# Tuning an antibody Fv against a TrmB-domain protein

The target was a transcription regulator TrmB N-terminal domain-containing protein from a marine sediment metagenome.

Target sequence: MIKITKIDKILELLTERELTSLEISTKLGIDKDILYPKLSRLDKENRTMRTNDKKPYKYIAITPKALLKQLYDIMDKKMKPISSLNEIEQKSLTKIEEMIE

Starting Fv, numbered sequentially along each chain: VH: DVQLQESGPSLVKPSQTLSLTCSVTGDSIKDEAWSWIRKFPGNRLEYMGYVDQDGSTQYNPSLKSRISITRDTSKNQYYLDLNSVTTEDTATYYCANGPLRYWGQGTLVTVSA VL: DIVLTQSPATLSVTPGNSVSLSCRASQSISLMLHWYQQKSHESPRLLIKYSFYLESGIPSRFRGRGRGTRFRLSINSVETEDFGMYFCQQSYGYHLTFGGGTKLEIK

Folding the sequences together gives this model.
């Protein structure tokens, strides 16, 4: 039987949509003090990324599904061209390009 | 769900302004971009431009001197005005959302004397 | 303008056979290439976003590939409902453009 870890549950949530640490804590019943080291590890391992520059910070999983939704929300729905992407948004596009190869 | 419907005249005389309305139902136009596209005889598609959530526009450079796209969020409608039309503007006109995922049925506009 | 060149202009195929349609961009457009189908008297239908990703409800016999300047749409085992026009479209810049189209017709 494969055990589903707290990390796996965090990634599953963040694949569906971007969330703040409070939202993750609330949805999973994980204390923030336990959650923050896990979020830090996921970021260091390039498994999640931050999607905004102002608190409260939001996070998203680096998966094809999540990144495609982010591309839709950033570039297509708002008609935002590549030249107007900020550093975080450009990082998101780069990661989806790497996953296609 | 989101539905788009074009309305306006089917016949316009040369030198007049072609004016079309897109009525959107199933969602608000307020927070998204909205596009106009046309298809000429011979199956050539041309992107005409969009109006975004701030009311700012981007137009096809070849149409920039003649085109205006505006919106009215209280009516959940957006509009195309194409000035000084010629017979070469005869086409089926489509409204669509910004990313061109949802399209109206299209309306044929003929420009003829 | 970013020019998209589709080839061939017309492709005749017997149902059950597979085909591949080409779209070439005049400059690199990354993954910002999308595919549409348009049948007679219908509006265009989105098939594939971002070169690779099949839109919801589109049959899995449709597949996209490519990045940069060269893109292809494949249809595995063509069915009779697949005949019609196919267009590529780019969203790399503010001005969206379409390819000239490929007509897929019965042989």
């Amino acid at each position: 039987m494969i055990k589903i870890t707290k990390i796996d549950k965090i990634l599953e949530l963040l694949t569906e949509r971007e969330l703040t640490s409070l939202e993750i804590s609330t949805k999973l019943g994980i204390d923030k003090d336990i959650l923050y080291p896990k979020l830090s590890r996921l970021d260091k391992e390039n498994r999640t990324m931050r999607t905004n520059d102002k608190k409260p910070y939001k996070y998203i999983a680096i998966t094809p599904k999540a990144l495609l939704k982010q591309l839709y929300d950033i570039m297509d729905k708002k008609m935002k061209p590549i030249s107007s992407l900020n550093e975080i948004e450009q990082k998101s596009l780069t990661k989806i390009e790497e996953m296609i190869e | 769900d989101v539905q788009l419907q074009e309305s306006g005249p089917s016949l316009v005389k040369p030198s007049q302004t072609l004016s079309l309305t897109c009525s959107v139902t199933g969602d608000s136009i307020k927070d998204e971009a909205w596009s106009w596209i046309r298809k000429f005889p011979g199956n050539r598609l041309e992107y005409m431009g969009y109006v975004d959530q701030d009311g700012s526009t981007q137009y096809n450079p070849s149409l920039k001197s003649r085109i205006s796209i505006t919106r009215d969020t209280s009516k959940n409608q957006y509009y195309l005005d194409l000035n000084s039309v010629t017979t070469e503007d005869t086409a089926t006109y489509y409204c669509a959302n910004g990313p061109l995922r949802y399209w109206g049925q299209g309306t044929l506009v003929t420009v003829s004397a | 303008d970013i020019v998209l060149t589709q080839s061939p202009a017309t492709l005749s195929v017997t149902p059950g056979n597979s085909v591949s349609l080409s779209c070439r961009a005049s400059q690199s457009i990354s993954l910002m290439l999308h595919w549409y189908q348009q049948k007679s008297h219908e509006s265009p239908r989105l098939l594939i976003k971002y070169s690779f990703y099949l839109e919801s409800g589109i049959p899995s016999r449709f597949r996209g590939r490519g990045r940069g300047t060269r893109f292809r749409l494949s249809i595995n085992s063509v069915e009779t409902e697949d005949f019609g026009m196919y267009f590529c479209q780019q969203s790399y810049g503010y001005h969206l453009t379409f390819g000239g189209g490929t007509k897929l017709e019965i042989k």

Every structure here, and every verdict on binding, came from calculation rather than experiment.

## Candidate 1

We begin with light-chain F52I, which was predicted to be tolerated. In CDR-L2, isoleucine rested against target Ile100 just as phenylalanine had, suggesting that this hydrophobic contact needed no ring. The starting design remained the current lead.

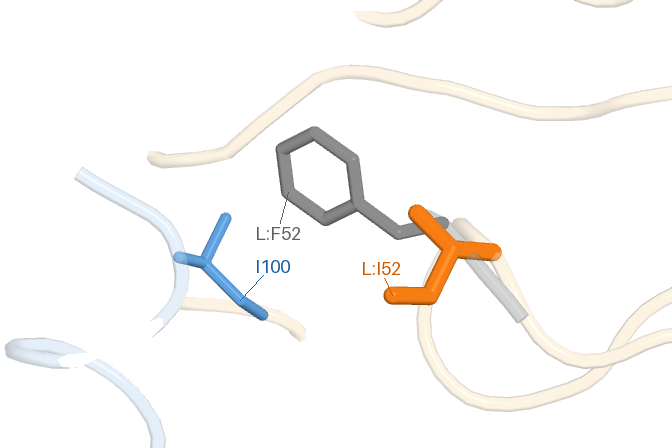
Light-chain F52I beside target Ile100, with the old side chain gray, the new one orange and target residues blue. Here and below, any dashes link polar atoms that lie close in one sampled model; the text follows the consensus of the predictions, so the two can differ.

## Candidate 2

Next door, light-chain Y53S gave a predicted gain and became the current lead. Serine still touched target Leu68. Elsewhere, light-chain Tyr92 gained a backbone-to-backbone hydrogen bond with target Ile82, while heavy-chain Gln53 left target Lys78. Perhaps removing the ring let the Fv settle differently.

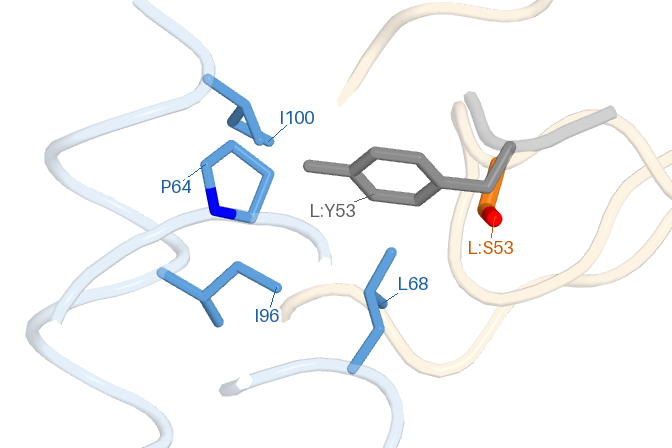
Light-chain Y53S with target Pro64, Leu68, Ile96 and Ile100.

## Candidate 3

Heavy-chain E32R/P99Q with light-chain F52M was strongly disfavored by the calculation. No reliable complex emerged. Previously, heavy-chain Glu32 had touched target Lys77, heavy-chain Pro99 had met target Tyr72 and Asp76, and light-chain Phe52 had covered target Leu68, Ile96 and Ile100. Arginine might have repelled that lysine, but any of the mutations could have been responsible.

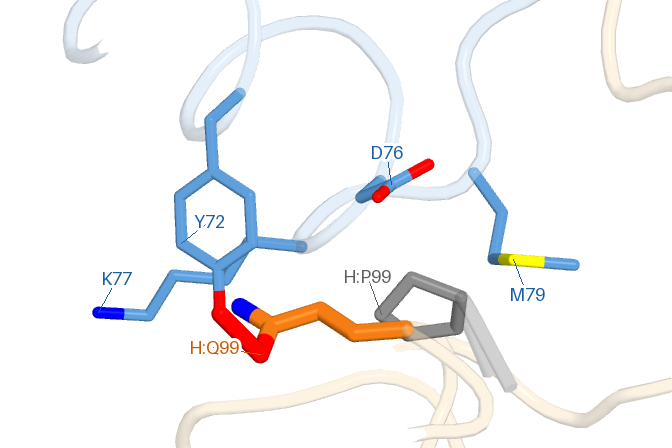
Heavy-chain P99Q with target Tyr72, Asp76, Lys77 and Met79.

## Candidate 4

Heavy-chain P99H with light-chain F52G/Y94W brought a large predicted loss, and the binding geometry became uncertain. Glycine removed a hydrophobic side chain, while larger rings replaced the CDR-H3 proline and the CDR-L3 tyrosine beside target Pro81. Lost packing and crowding were both plausible.

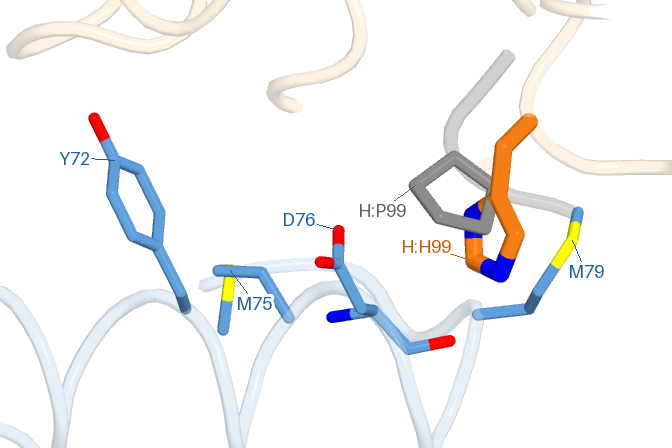
Heavy-chain P99H with target Tyr72, Met75, Asp76 and Met79.

## Candidate 5

Heavy-chain G98W with light-chain K49V/F52Y was expected to reduce affinity sharply. The Fv could not be placed reliably. Valine could not preserve the salt bridge from light-chain framework Lys49 to target Asp76, and tryptophan added bulk where glycine had only grazed target Met79. The added hydroxyl at light-chain 52 also faced a nonpolar patch.

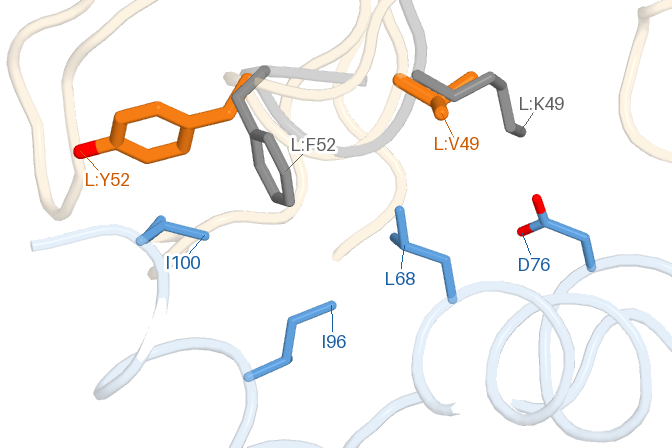
Light-chain F52Y/K49V, overlaid on the earlier pose, with target Leu68, Asp76, Ile96 and Ile100.

## Candidate 6

Light-chain Y94F was predicted to be neutral and was not kept. The ring still lay against target Pro81, so the hydroxyl appeared dispensable. Light-chain Lys49 and Tyr50 picked up target Tyr72, while light-chain Phe52 and Ser53 lost target Ile96 and Leu68, respectively.

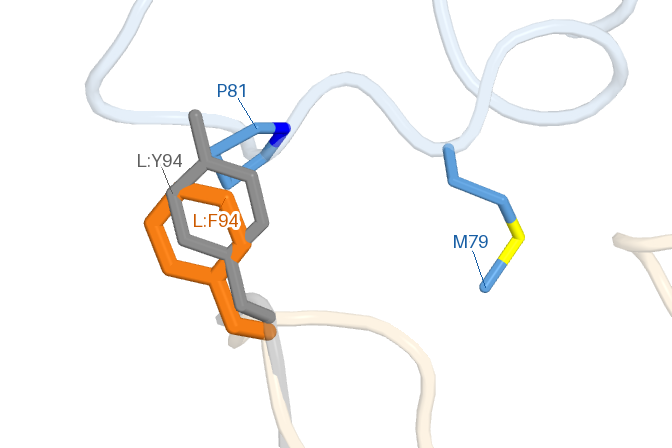
Light-chain Y94F with target Met79 and Pro81.

## Candidate 7

The calculation favored light-chain L31I/M32I, which became the current lead. In CDR-L1, position 31 moved from target Glu97 and Ile100 to Leu93 and Ile96, while position 32 kept target Met75 and Leu93. Heavy-chain Glu32 lost target Lys77. Compact, branched side chains may have fitted this hydrophobic helical surface better, though neither mutation was tested alone.

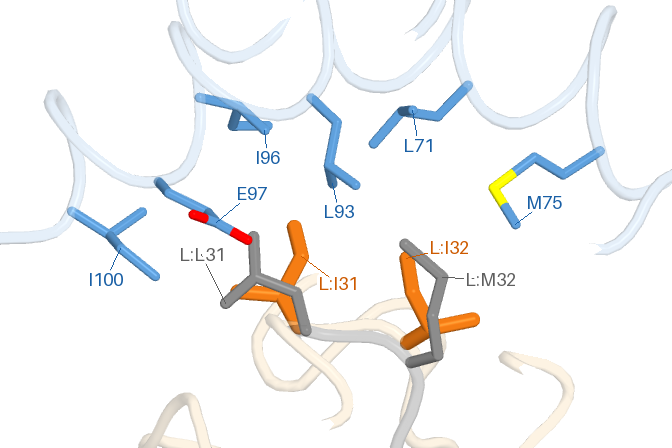
Light-chain L31I/M32I with target Leu71, Met75, Leu93, Ile96, Glu97 and Ile100.

## Candidate 8

Light-chain Y92A was expected to enhance affinity and was carried forward. Alanine kept both the packing and the backbone hydrogen bond with target Ile82, which light-chain Ile32 now reached too. Heavy-chain Gln53 and light-chain Tyr50 gained hydrogen bonds to the target backbone at Lys77 and Leu71, respectively. Notice that a smaller residue brought new contacts, possibly by allowing a closer approach.

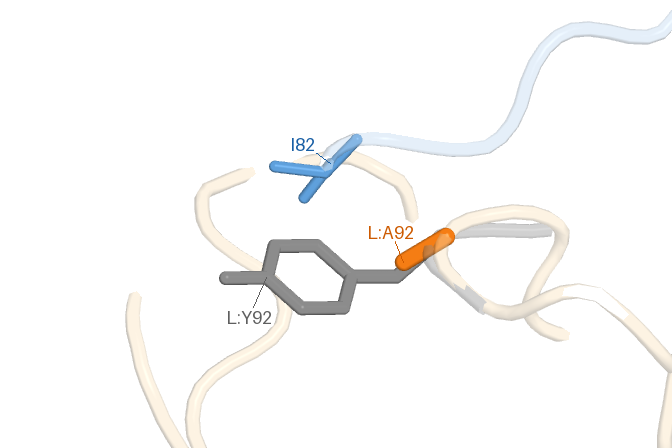
Light-chain Y92A with target Ile82.

## Candidate 9

Light-chain I31L/I32R produced a predicted loss. Arginine formed a salt bridge with target Asp76 and a hydrogen bond to the target's Lys80 backbone, but the pose shifted. Both mutated positions exchanged target Leu93 for Tyr72, and the hydrogen bonds to the target's Lys77 and Leu71 backbone disappeared. The new polar contacts apparently could not repay the disrupted fit.

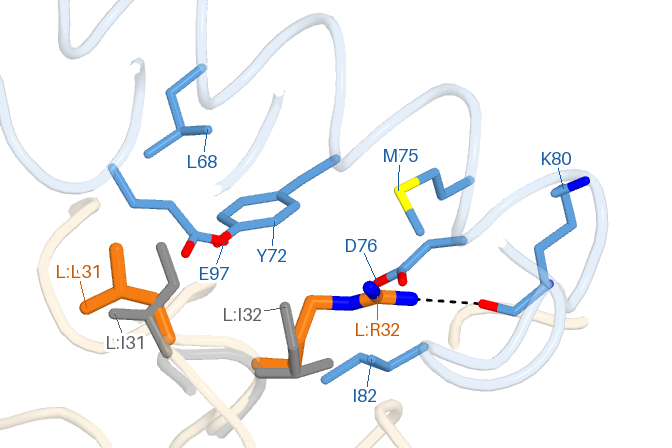
Light-chain I32R/I31L, with the old binder overlaid on the new pose, near target Leu68, Tyr72, Met75, Asp76, Lys80, Ile82 and Glu97.

## Candidate 10

Heavy-chain Y50K with light-chain I32F/Y50W was predicted to be very damaging. Lysine still touched target Met79, although heavy-chain Ala33 no longer did. Phenylalanine added target Leu71 and tryptophan added target Tyr72, but the hydrogen bonds from light-chain Tyr50 to target Asp76 and the Leu71 backbone vanished. Extra packing, and a new salt bridge from heavy-chain Arg101 to target Asp76, seemed insufficient compensation.

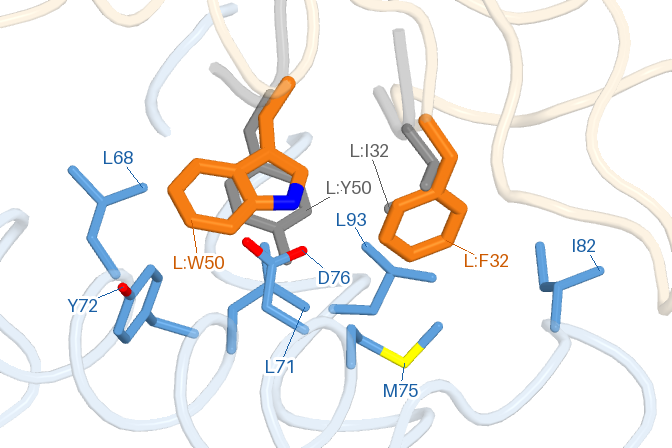
Light-chain Y50W/I32F with target Leu68, Leu71, Tyr72, Met75, Asp76, Ile82 and Leu93.

## Candidate 11

The calculation heavily disfavored light-chain Y50D/A92G. It found no dependable pose. Aspartate replaced the ring against target Leu68 and Leu71 and put a negative charge near target Asp76, while glycine removed the methyl group beside target Ile82. Charge repulsion was a plausible cause, but was not isolated.

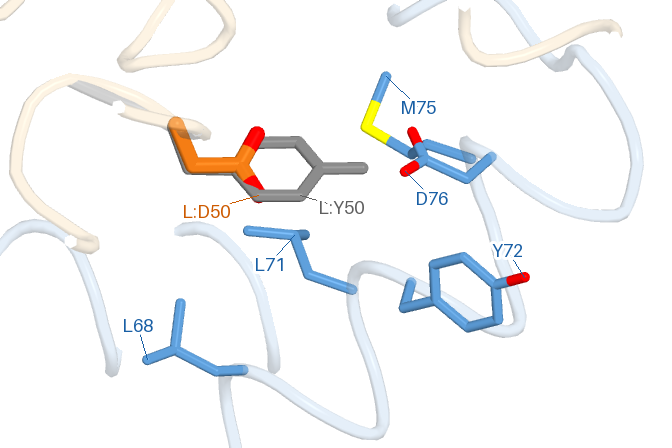
Light-chain Y50D, overlaid on the earlier pose, with target Leu68, Leu71, Tyr72, Met75 and Asp76.

## Candidate 12

Heavy-chain I29V/P99G left predicted binding about level, and the current lead stood. Position 29 in CDR-H1 made no lasting target contact either way. Glycine only brushed target Asp76, where proline had packed, and light-chain Arg67 lost a hydrogen bond to the target's Glu97 backbone. Heavy-chain Arg101 gained target Tyr72. The proline ring seemed unnecessary.

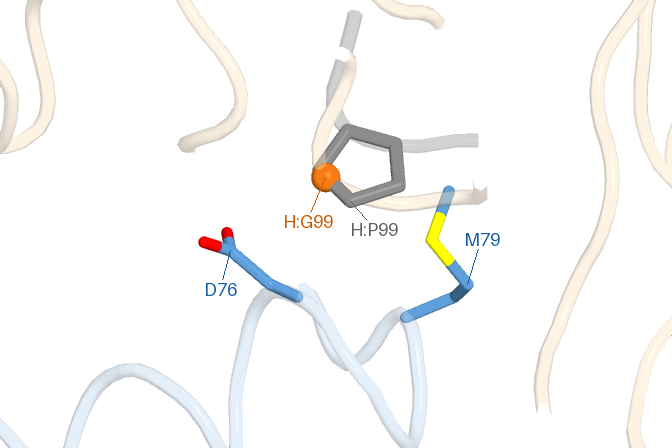
Heavy-chain P99G with target Asp76 and Met79.

## Candidate 13

Heavy-chain K30T was predicted to be tolerated and was not adopted. Neither side chain in this CDR-H1 position steadily engaged the target, which probably explained why losing the charge mattered so little.

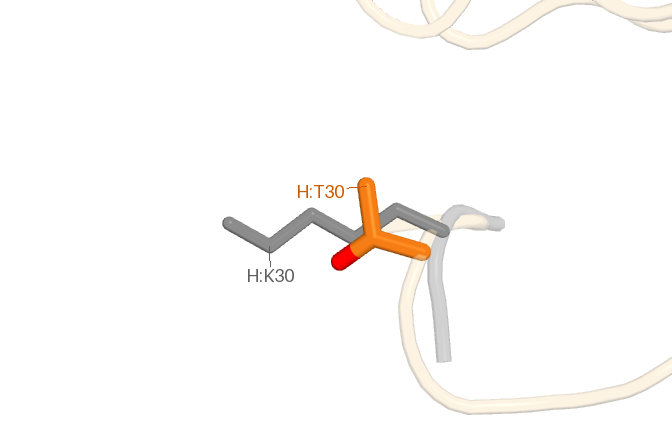
Heavy-chain K30T, with no target residue close enough to draw.

## Candidate 14

Heavy-chain Q53Y/G98D with light-chain I31M caused a steep predicted loss, leaving no trustworthy model of the complex. Tyrosine replaced the CDR-H2 glutamine bonded to the target's Lys77 backbone, and aspartate brought charge near target Met79. Flexible methionine replaced the isoleucine against target Leu93 and Glu97. Their effects could not be separated.

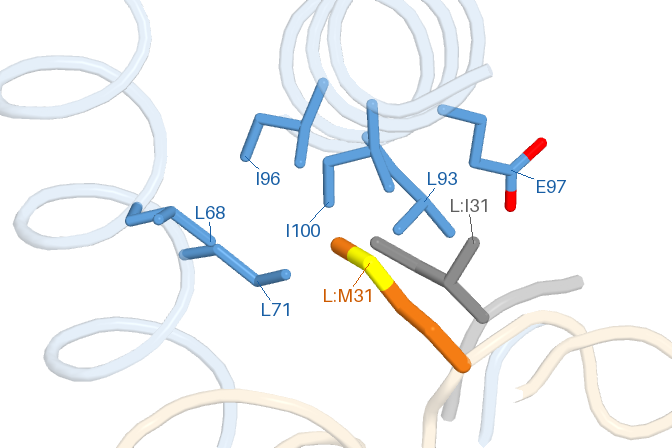
Light-chain I31M with target Leu68, Leu71, Leu93, Ile96, Glu97 and Ile100.

## Candidate 15

Light-chain Y50E was predicted to be severely damaging. This mutation alone left the pose unresolved. Tyrosine had combined packing on target Leu68 and Leu71 with hydrogen bonds to target Asp76 and the Leu71 backbone. Glutamate, like aspartate earlier, offered no ring or hydroxyl donor and probably repelled the target's acid.

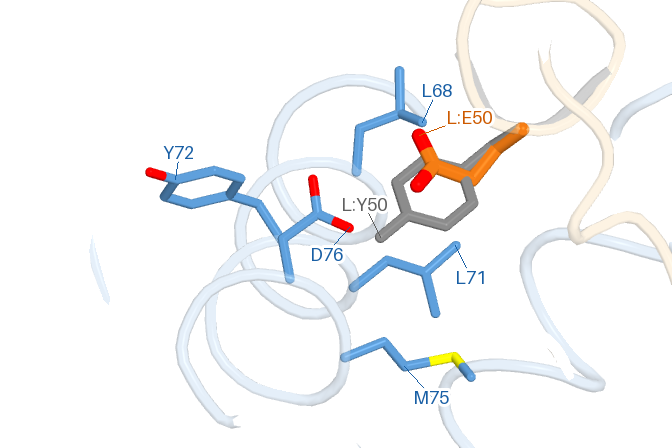
Light-chain Y50E, overlaid on the earlier pose, with target Leu68, Leu71, Tyr72, Met75 and Asp76.

## Candidate 16

Heavy-chain A33P/P99A with light-chain L96H was predicted to be advantageous and became the current lead. Proline in CDR-H1 kept target Met79 and added Lys77, while alanine maintained contact with target Asp76. Histidine in CDR-L3 reached target Met79, which leucine had no longer steadily touched. Light-chain Tyr50 stopped packing on target Asp76 but kept its hydrogen bond. Enclosing the methionine more fully may have helped, though the credit belonged to the set.

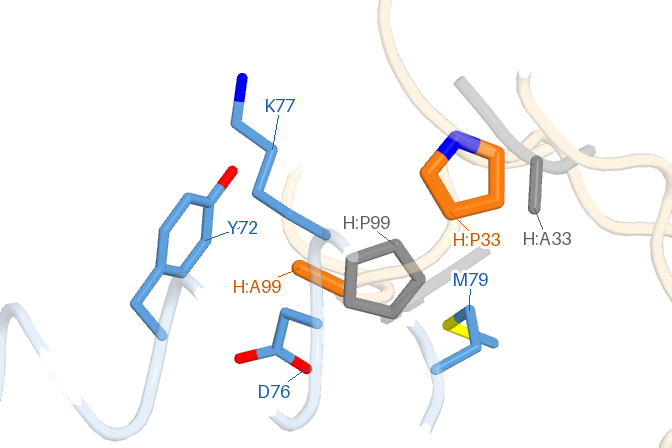
Heavy-chain A33P/P99A with target Tyr72, Asp76, Lys77 and Met79.

## Candidate 17

Light-chain I32W was expected to reduce affinity. Tryptophan retained target Met75 and Ile82 and added Leu85 and Leu93. However, light-chain Tyr50 lost its hydrogen bond to the target's Leu71 backbone, and light-chain Ser53 lost target Leu68. The larger ring may have gained its contacts by displacing CDR-L2.

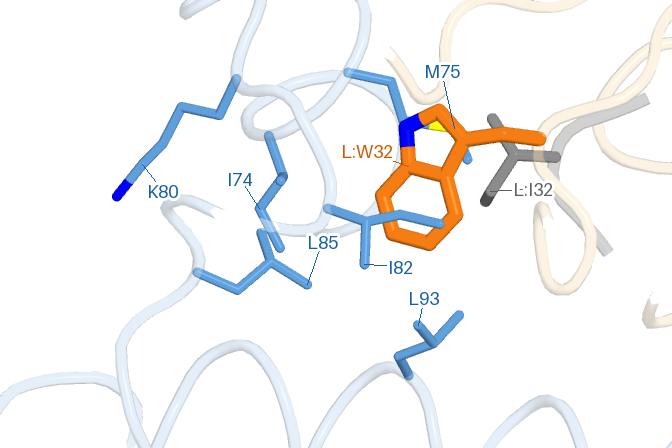
Light-chain I32W with target Ile74, Met75, Lys80, Ile82, Leu85 and Leu93.

## Candidate 18

With light-chain Y94R, predicted binding hardly changed, so the current lead stayed. Arginine preserved packing on target Pro81 and added a hydrogen bond to target Ser84. That bond may have been offset by the cost of restraining a flexible side chain.

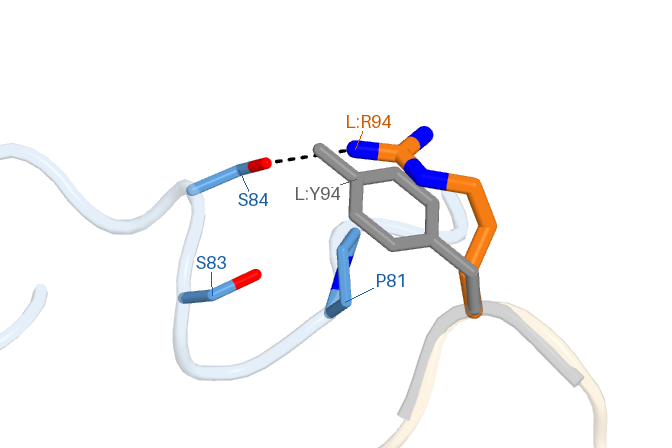
Light-chain Y94R with target Pro81, Ser83 and Ser84.

## What the predictions favored

Candidate 16 was the best overall, with a confidently modelled interface and a large predicted gain over the start. It carried heavy-chain A33P/P99A and light-chain L31I/M32I/Y53S/Y92A/L96H.

Final sequence: VH: DVQLQESGPSLVKPSQTLSLTCSVTGDSIKDEPWSWIRKFPGNRLEYMGYVDQDGSTQYNPSLKSRISITRDTSKNQYYLDLNSVTTEDTATYYCANGALRYWGQGTLVTVSA VL: DIVLTQSPATLSVTPGNSVSLSCRASQSISIILHWYQQKSHESPRLLIKYSFSLESGIPSRFRGRGRGTRFRLSINSVETEDFGMYFCQQSAGYHHTFGGGTKLEIK

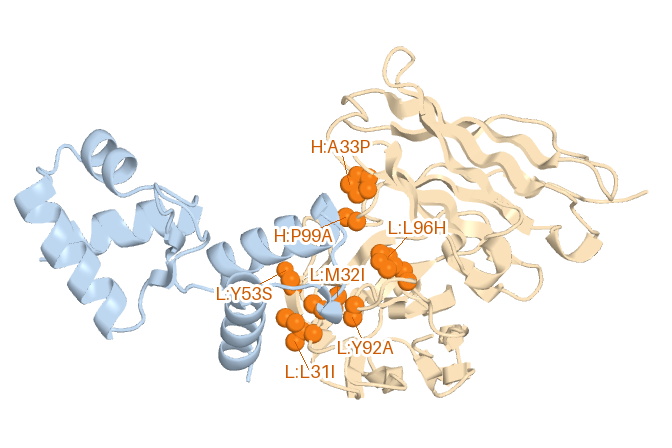
The final complex, with the target pale blue, the binder pale orange and side chains differing from the start as orange spheres.

So what did this target want? The predictions favored light-chain Tyr50, with its ring on target Leu68 and Leu71 and its hydrogen bond to target Asp76, supported by the salt bridge from light-chain Lys49. They favored isoleucines at light-chain 31 and 32 against target Leu93, Ile96, Met75 and Ile82, with a hydrophobic residue at light-chain 52 beside target Ile100. Small residues suited light-chain 53 and 92, the latter bonding to target Ile82 through its backbone.

In the favored arrangement, heavy-chain Pro33 and Tyr50 and light-chain His96 surrounded target Met79, and heavy-chain 99 stayed small. Light-chain Ser30 and Arg67 supplied polar partners for target Glu97 and Glu101, while light-chain 94 accepted either a ring or arginine.

The calculations argued against acids at light-chain 50 and bulk or charge at light-chain 32. Replacing heavy-chain Gly98 also looked risky, though it was only tried in combinations. Added contacts were no guarantee of a predicted gain, especially when existing hydrogen bonds were lost.